The target is UPF0250 protein ENJ21_03155 from Gammaproteobacteria: MRDDKTDNGAPEASDESLMKFPCEFSVKAMGKNEAGFDGLVVELMKAHCEIPEGAVKVRPSANDNYLSVTVTITAESKEQMDKIYQALSDHDKVIMAL

The starting binder is an antibody Fv: VH: QVQLVQSGAEVKKPGASVKVSCKASGYTFIRYNIHWVRQAPGQGLEWMGWIFPLFGTTNYAQKVQGRVTMTADTSTSTAYMDLRSLRSDDTAVYYCARIAVIGDDTVWGQGTTVTVSS VL: DIVMTQTPLSLSVTPGQPASISCKSSQSPLDKNTKFVLYWYLQKPGQPPQLLIYEETVRASGVPDRFSGSGSGTDFTLKISRVEAEDVGIYYCMQYAGQRLTFGQGTKVEIK

Backbone model:
């Protein structure tokens, strides 16, 4: 997906969005293994997108101290995705969102 | 197998720029951050920042903010670190790395020596 | 900013004896804003860093069981139950917090 690419031949240029919207996209949020972390991730994302039934997968880390929550959505725009990642990144219980 | 292979050694003068490359293979390049970490001779590891290739978003360490640009070319699965206005204390080995947040899926490049001297 | 403080900065160890390295984070994990994971790395001479311990206590693949990580809160410890010649190098703790990485200063371990 290539938007806003400059034609200067330099490998330094980075496309701002590699996605062609709408598309299916999986957001991964990682945090401590506490009751309700998966629900927190869903609540943060619901402000910006619809989350279909069956979209959420949860995997504990090797020592069970952390969770990886993967939410598959239909991404509608770059602005929407920016808001989702900002909401996740700003919350003090989210270690990282990818 | 996951690999990160970096460009070769560079010798630069103060005031110049250097651009180090990091070619990734064996995984989905755009879905993982690439970190840059440097190590001056006889010194510890210093984190410089990361790029998330899917969105081209970056997070830079404060010490290098304003002098560094990290980019990614998704067509070649290659990350770049461009450091400008070089000083002698930028002499270091520069590593790229894919560092897992949780889990042990961490891979380091072999390092690129950059020497800044008059 | 988070500061990771390692002690000691240097160890000289008789082969077969234990070693212990402390890492203290300036950021409290009890703070409401705590977002971190802790790691230990070994950098052998002339090599890139290699992961020893991830998620505070879990040995990375291929790491011998003489290495163990422990701790919680802001205080973490790497122990080597019996130091061998191949364990020579610089040990770093690293914290992933606030989407940023911070390394300790390193602890050089060498054989007497």
């Amino acid at each position: 997906m290539r938007d806003d690419k400059t034609d200067n031949g330099a490998p330094e240029a980075s496309d701002e969005s590699l996605m062609k919207f709408p598309c299916e996209f999986s957001v991964k949020a990682m945090g401590k293994n506490e009751a309700g972390f998966d629900g927190l991730v869903v609540e943060l994302m619901k402000a910006h997108c619809e989350i279909p039934e069956g979209a959420v997968k949860v995997r504990p880390s090797a020592n069970d101290n952390y969770l990886s929550v993967t939410v598959t959505i239909t991404a509608e725009s770059k602005e929407q995705m920016d808001k989702i990642y900002q909401a996740l990144s700003d919350h003090d219980k989210v270690i990282m969102a990818l | 197998q996951v690999q990160l292979v970096q460009s070769g050694a560079e010798v630069k003068k103060p005031g110049a720029s250097v651009k180090v490359s990091c070619k990734a293979s064996g995984y989905t390049f755009i879905r993982y951050n690439i970190h840059w970490v440097r190590q001056a001779p006889g010194q510890g590891l210093e984190w410089m920042g990361w790029i998330f290739p899917l969105f081209g978003t970056t997070n830079y360490a404060q010490k290098v903010q304003g002098r560094v640009t990290m980019t990614a070319d998704t067509s070649t699965s290659t990350a770049y670190m461009d450091l400008r206005s070089l000083r002698s204390d930028d002499t270091a080995v520069y590593y790229c790395a894919r560092i897992a947040v949780i889990g042990d899926d961490t891979v380091w490049g072999q390092g690129t020596t950059v020497t800044v001297s008059s | 900013d988070i500061v990771m403080t390692q002690t000691p900065l240097s160890l000289s160890v008789t082969p077969g004896q234990p070693a212990s390295i402390s890492c203290k984070s300036s950021q409290s994990p009890l703070d409401k804003n705590t977002k971190f994971v802790l790691y230990w790395y070994l950098q052998k001479p002339g090599q890139p860093p290699q992961l020893l311990i991830y998620e505070e206590t879990v040995r990375a693949s291929g790491v011998p069981d003489r290495f163990s990580g422990s701790g919680s809160g802001t205080d973490f410890t790497l122990k080597i139950s019996r130091v061998e010649a191949e364990d020579v190098g610089i040990y770093y703790c690293m914290q992933y917090a606030g989407q940023r990485l911070t390394f300790g200063q390193g602890t050089k371990v060498e054989i007497k």

Residues are numbered sequentially along each chain, not by an antibody scheme. In the starting model, the heavy chain covers a largely hydrophobic surface that includes target strand residues F25, M30, M96 and L98 and helix residues M81 and Y85. The light chain meets a more polar region around target S61, N63 and Y66, along with the stretch from S89 to M96. All structures and outcomes here are computed predictions, and none has been tested by experiment.

## Step 1: Light-chain Y54->W

Bearing the light-chain Y54->W replacement, the binder is predicted to bind the target far less strongly. This framework tyrosine rests against A62 in a target loop, whereas the tryptophan variant cannot be placed reliably on the target. The larger ring may not fit beside the loop. The starting design is retained.

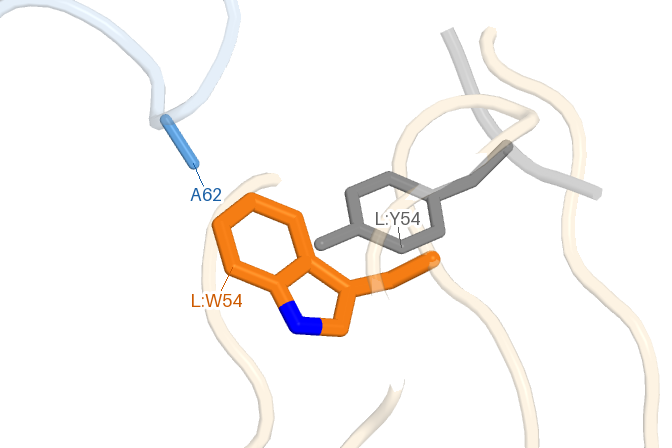
Light-chain Y54->W beside target A62, with the old side chain in gray, the new one in orange and the target in blue. Dashes in these pictures mark polar contacts in a single prediction; the discussion ignores those that don't recur across predictions.

## Step 2: Heavy-chain R31->W/light-chain K32->N

The predicted affinity of the heavy-chain R31->W/light-chain K32->N variant decreases sharply. R31 in CDR-H1 touches target F25 and hydrogen-bonds to the backbone of S26, while K32 in CDR-L1 has no stable contact. The variant has no dependable binding mode. Loss of the arginine's hydrogen bond is a plausible cause, but the two replacements cannot be judged separately. Neither is kept.

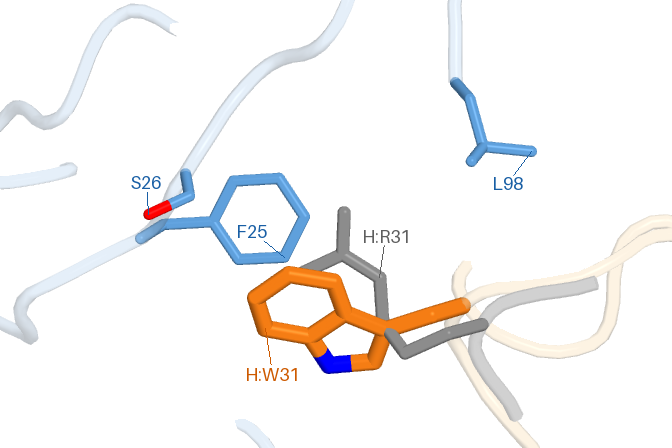
Heavy-chain R31->W with target F25, S26 and L98.

## Step 3: Light-chain Q99->F

In silico, light-chain Q99->F should greatly lower affinity for the target. The CDR-L3 glutamine forms a hydrogen bond with target S89, and with phenylalanine the arrangement of the complex becomes uncertain. A phenyl ring has neither the donor nor the acceptor of an amide, so it probably suits this polar contact poorly. Q99 stays.

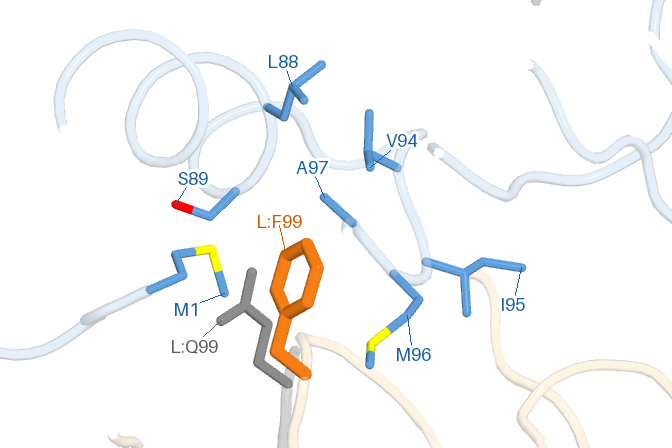
Light-chain Q99->F among target residues including S89, I95, M96 and A97.

## Step 4: Light-chain E56->I

When light-chain E56->I is introduced into the starting design, predicted binding declines steeply. E56 in CDR-L2 both lies against target Y66 and hydrogen-bonds to it. The isoleucine side chain cannot form such a bond, which may explain the loss, although the variant gives no trustworthy structure to inspect. The starting design remains the best so far.

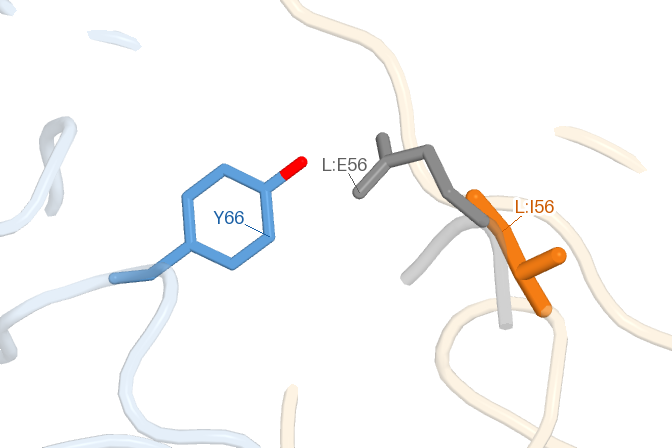
Light-chain E56->I next to target Y66.

## Step 5: Heavy-chain F52->R

With heavy-chain F52->R, the binder is expected to grip the target better. The CDR-H2 phenylalanine leans on target L98, while arginine instead hydrogen-bonds to the backbone of A97. Elsewhere, heavy-chain F55 gains contact with target K78 and light-chain K35 with target K93, and heavy-chain R31 loses its contact with target F25.

Even a hydrophobic strand has a polar backbone, and a long hydrogen-bond donor seems able to exploit it here. This variant becomes the best design so far.

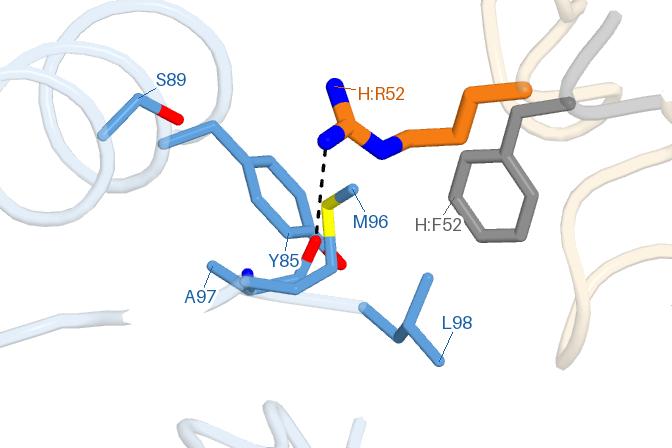
Heavy-chain F52->R with target Y85, S89, M96, A97 and L98.

## Step 6: Heavy-chain F55->L/light-chain G98->R

Bearing heavy-chain F55->L/light-chain G98->R, the binder is predicted to bind more strongly than the best design so far. In CDR-H2, F55 touches target F21, K78 and M81, whereas the smaller leucine sits against M81 and Y85 on the helix. In CDR-L3, glycine has no lasting contact, but arginine reaches target D92 and forms a salt bridge. Heavy-chain N33 also gains contact with target L98, and the backbones of light-chain K35 and target D92 become hydrogen-bonded.

The charge pair, a closer fit to the helix, or both could account for the gain. The two replacements are carried forward together.

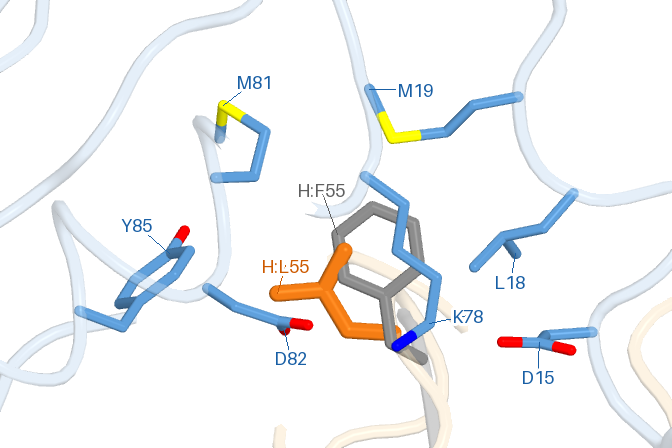
Heavy-chain F55->L among target residues including K78, M81, D82 and Y85.

## Step 7: Light-chain Y96->L

The light-chain Y96->L variant's computed affinity increases. Tyrosine at this CDR-L3 position touches target M96, while leucine touches both I95 and M96. Heavy-chain N33 now meets target M96 as well, and light-chain E55 adds a hydrogen bond to the backbone of target N63. A compact aliphatic side chain may nest against the two nonpolar strand residues better than a long, flat ring does. L96 joins the best design so far.

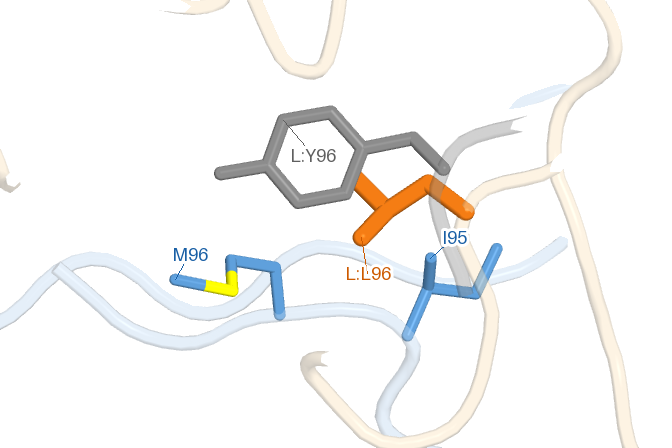
Light-chain Y96->L against target I95 and M96.

## Step 8: Heavy-chain T28->V

In silico, heavy-chain T28->V should not appreciably alter affinity. Neither residue makes a persistent target contact from this CDR-H1 position, so exchanging a hydroxyl for a methyl group probably matters little to the interface. T28 is retained.

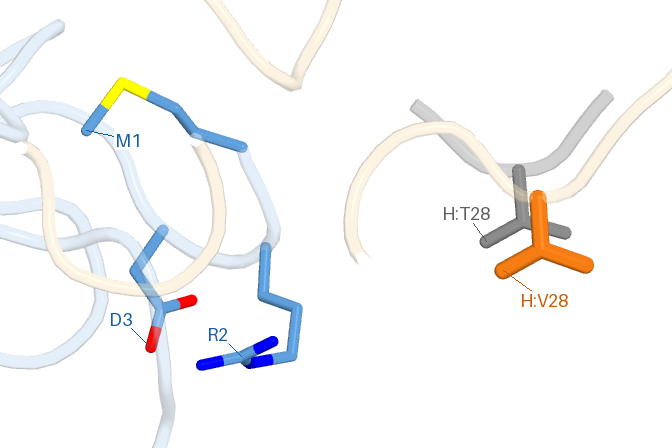
Heavy-chain T28->V with target M1, R2 and D3.

## Step 9: Heavy-chain R52->F

When heavy-chain R52->F is introduced into the best design so far, modelled binding declines sharply. Phenylalanine keeps the contact that arginine now makes with target Y85 and adds one with L98, but the hydrogen bond to the A97 backbone disappears. The binder also shifts on the target, and heavy-chain N33 loses touch with target L98. Added nonpolar contact apparently cannot make up for a bond that may help position CDR-H2. R52 stays.

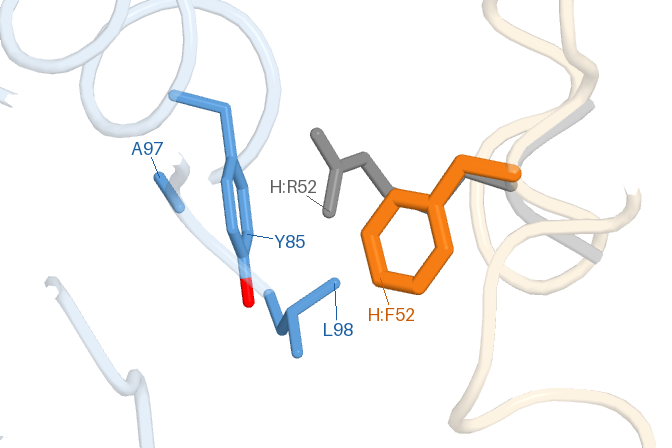
Heavy-chain R52->F with target Y85, A97 and L98.

## Step 10: Light-chain R98->K

With light-chain R98->K, the binder is predicted to grip the target about as well as before. Lysine preserves the contact and salt bridge with target D92. It also hydrogen-bonds to the backbone of target D90, and its own backbone bonds to that of target I95, without evident benefit. The shared positive charge seems to matter more than the group that carries it. The design keeps arginine.

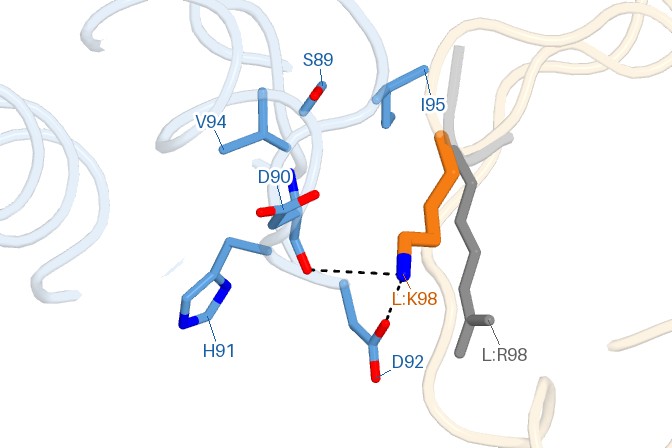
Light-chain R98->K among target residues including D90, D92 and I95.

## Step 11: Heavy-chain R52->F/light-chain T34->I

The predicted affinity of the heavy-chain R52->F/light-chain T34->I variant decreases. Phenylalanine again touches target Y85 without bonding to A97. In CDR-L1, isoleucine presses against target D92, which threonine only grazes. The binder shifts, and light-chain E56 gains a hydrogen bond to target N63. Heavy-chain N33 loses contact with target L98, and light-chain K35 loses its backbone bond to target D92.

The decline is smaller than with R52->F alone, so the isoleucine may compensate in part. Neither replacement is kept.

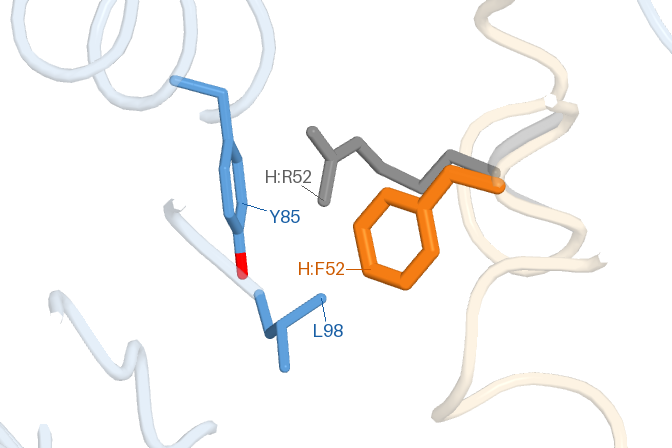
Heavy-chain R52->F near target Y85 and L98, with the previous binder superimposed on the new pose.

## Step 12: Heavy-chain N33->D

Bearing heavy-chain N33->D, the binder is expected to bind far less strongly. Asparagine in CDR-H1 lies against target M96 and L98, but aspartate scarcely reaches either. Heavy-chain I102 also loses its contacts with target S61 and Y66, although new ones form elsewhere with target L18, M30 and L98. Because the two side chains are nearly the same size, the likely cause is the cost of placing a negative charge against a nonpolar surface. N33 is retained.

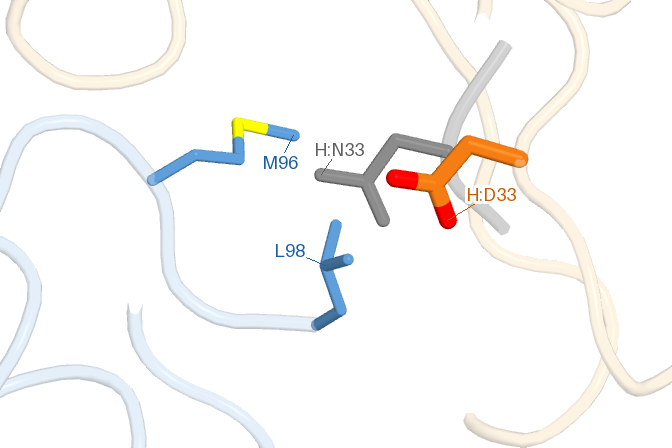
Heavy-chain N33->D beside target M96 and L98.

## Step 13: Heavy-chain R98->D

In silico, heavy-chain R98->D should leave affinity about the same. This CDR-H3 arginine has no stable target contact, whereas aspartate forms a salt bridge with target R2. Heavy-chain Y32 and D105 also meet that residue, and heavy-chain T57 hydrogen-bonds to target D82. The added contacts do not explain the unchanged outcome, and the replacement is not carried forward.

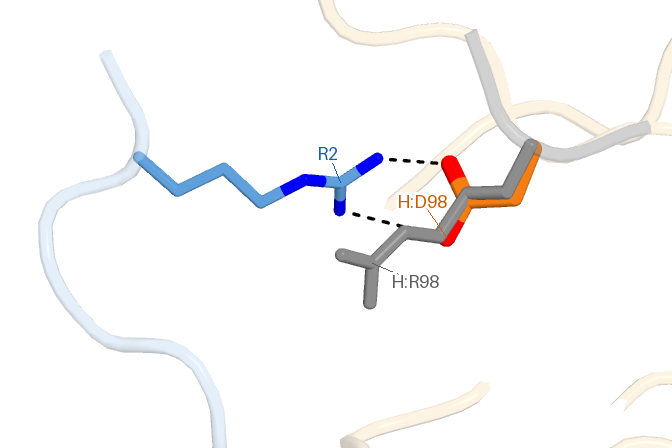
Heavy-chain R98->D with target R2.

## Step 14: Heavy-chain R52->M

When heavy-chain R52->M is introduced into the best design so far, predicted binding declines greatly. Methionine touches target Y85 and L98 but lacks arginine's bond to the A97 backbone, and heavy-chain N33 loses contact with target M96 and L98. Methionine is also long and flexible, so the comparison suggests that arginine's polar tip is the important feature. R52 remains.

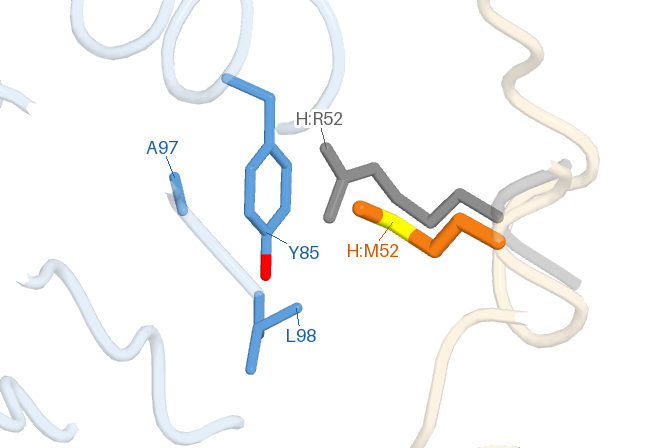
Heavy-chain R52->M with target Y85, A97 and L98.

## Step 15: Light-chain L96->M

With light-chain L96->M, the binder's modelled grip is about the same. Both side chains rest against target I95 and M96, although heavy-chain N33 loses its contact with target M96. The site appears to accept either medium-sized, nonaromatic hydrophobic residue. Leucine is kept.

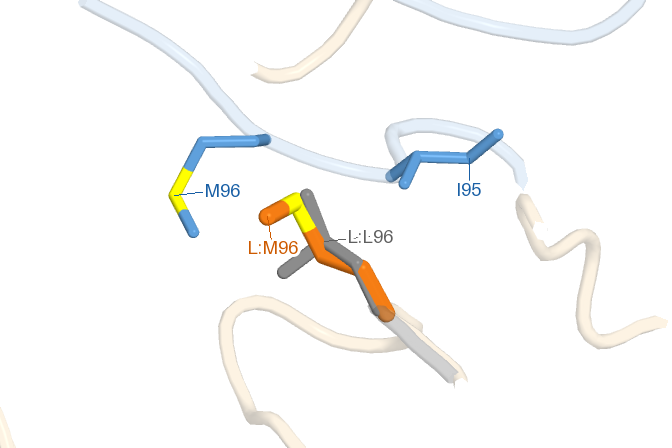
Light-chain L96->M against target I95 and M96.

## The resulting design

The best design overall comes from step 7 and is predicted to bind far more strongly than the start. It carries heavy-chain F52->R/F55->L and light-chain Y96->L/G98->R.

Its sequence is: VH: QVQLVQSGAEVKKPGASVKVSCKASGYTFIRYNIHWVRQAPGQGLEWMGWIRPLLGTTNYAQKVQGRVTMTADTSTSTAYMDLRSLRSDDTAVYYCARIAVIGDDTVWGQGTTVTVSS VL: DIVMTQTPLSLSVTPGQPASISCKSSQSPLDKNTKFVLYWYLQKPGQPPQLLIYEETVRASGVPDRFSGSGSGTDFTLKISRVEAEDVGIYYCMQLARQRLTFGQGTKVEIK

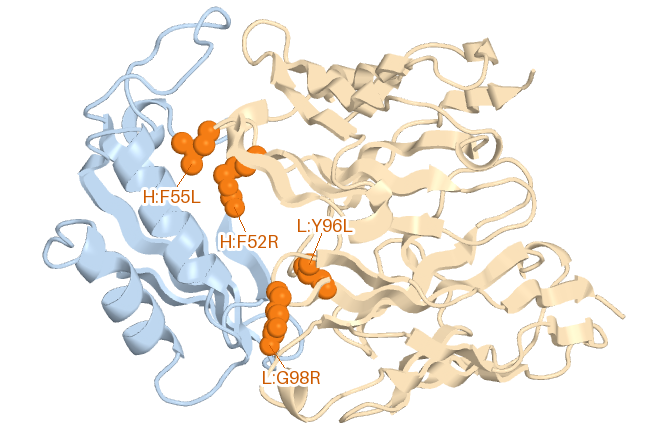
The whole final complex, with the target in pale blue, the binder in pale orange and the side chains that differ from the start as orange spheres.

The predictions favor a binder that engages both the side chains and the backbone of the target strand from I95 to L98. This calls for arginine at heavy-chain 52 to bond to the A97 backbone, neutral asparagine at heavy-chain 33, and leucine or methionine at light-chain 96. They also favor a positive side chain at light-chain 98, facing target D92, together with leucine at heavy-chain 55 against the helix, although their separate contributions are unresolved. Heavy-chain V101 and I102 cover target M30 but are not varied here.

The predictions argue against hydrophobic replacements for the hydrogen-bonding residues heavy-chain R52 and light-chain E56 and Q99. They also disfavor a negative charge beside target M96 and L98, and tryptophan at light-chain 54 or, less certainly, heavy-chain 31.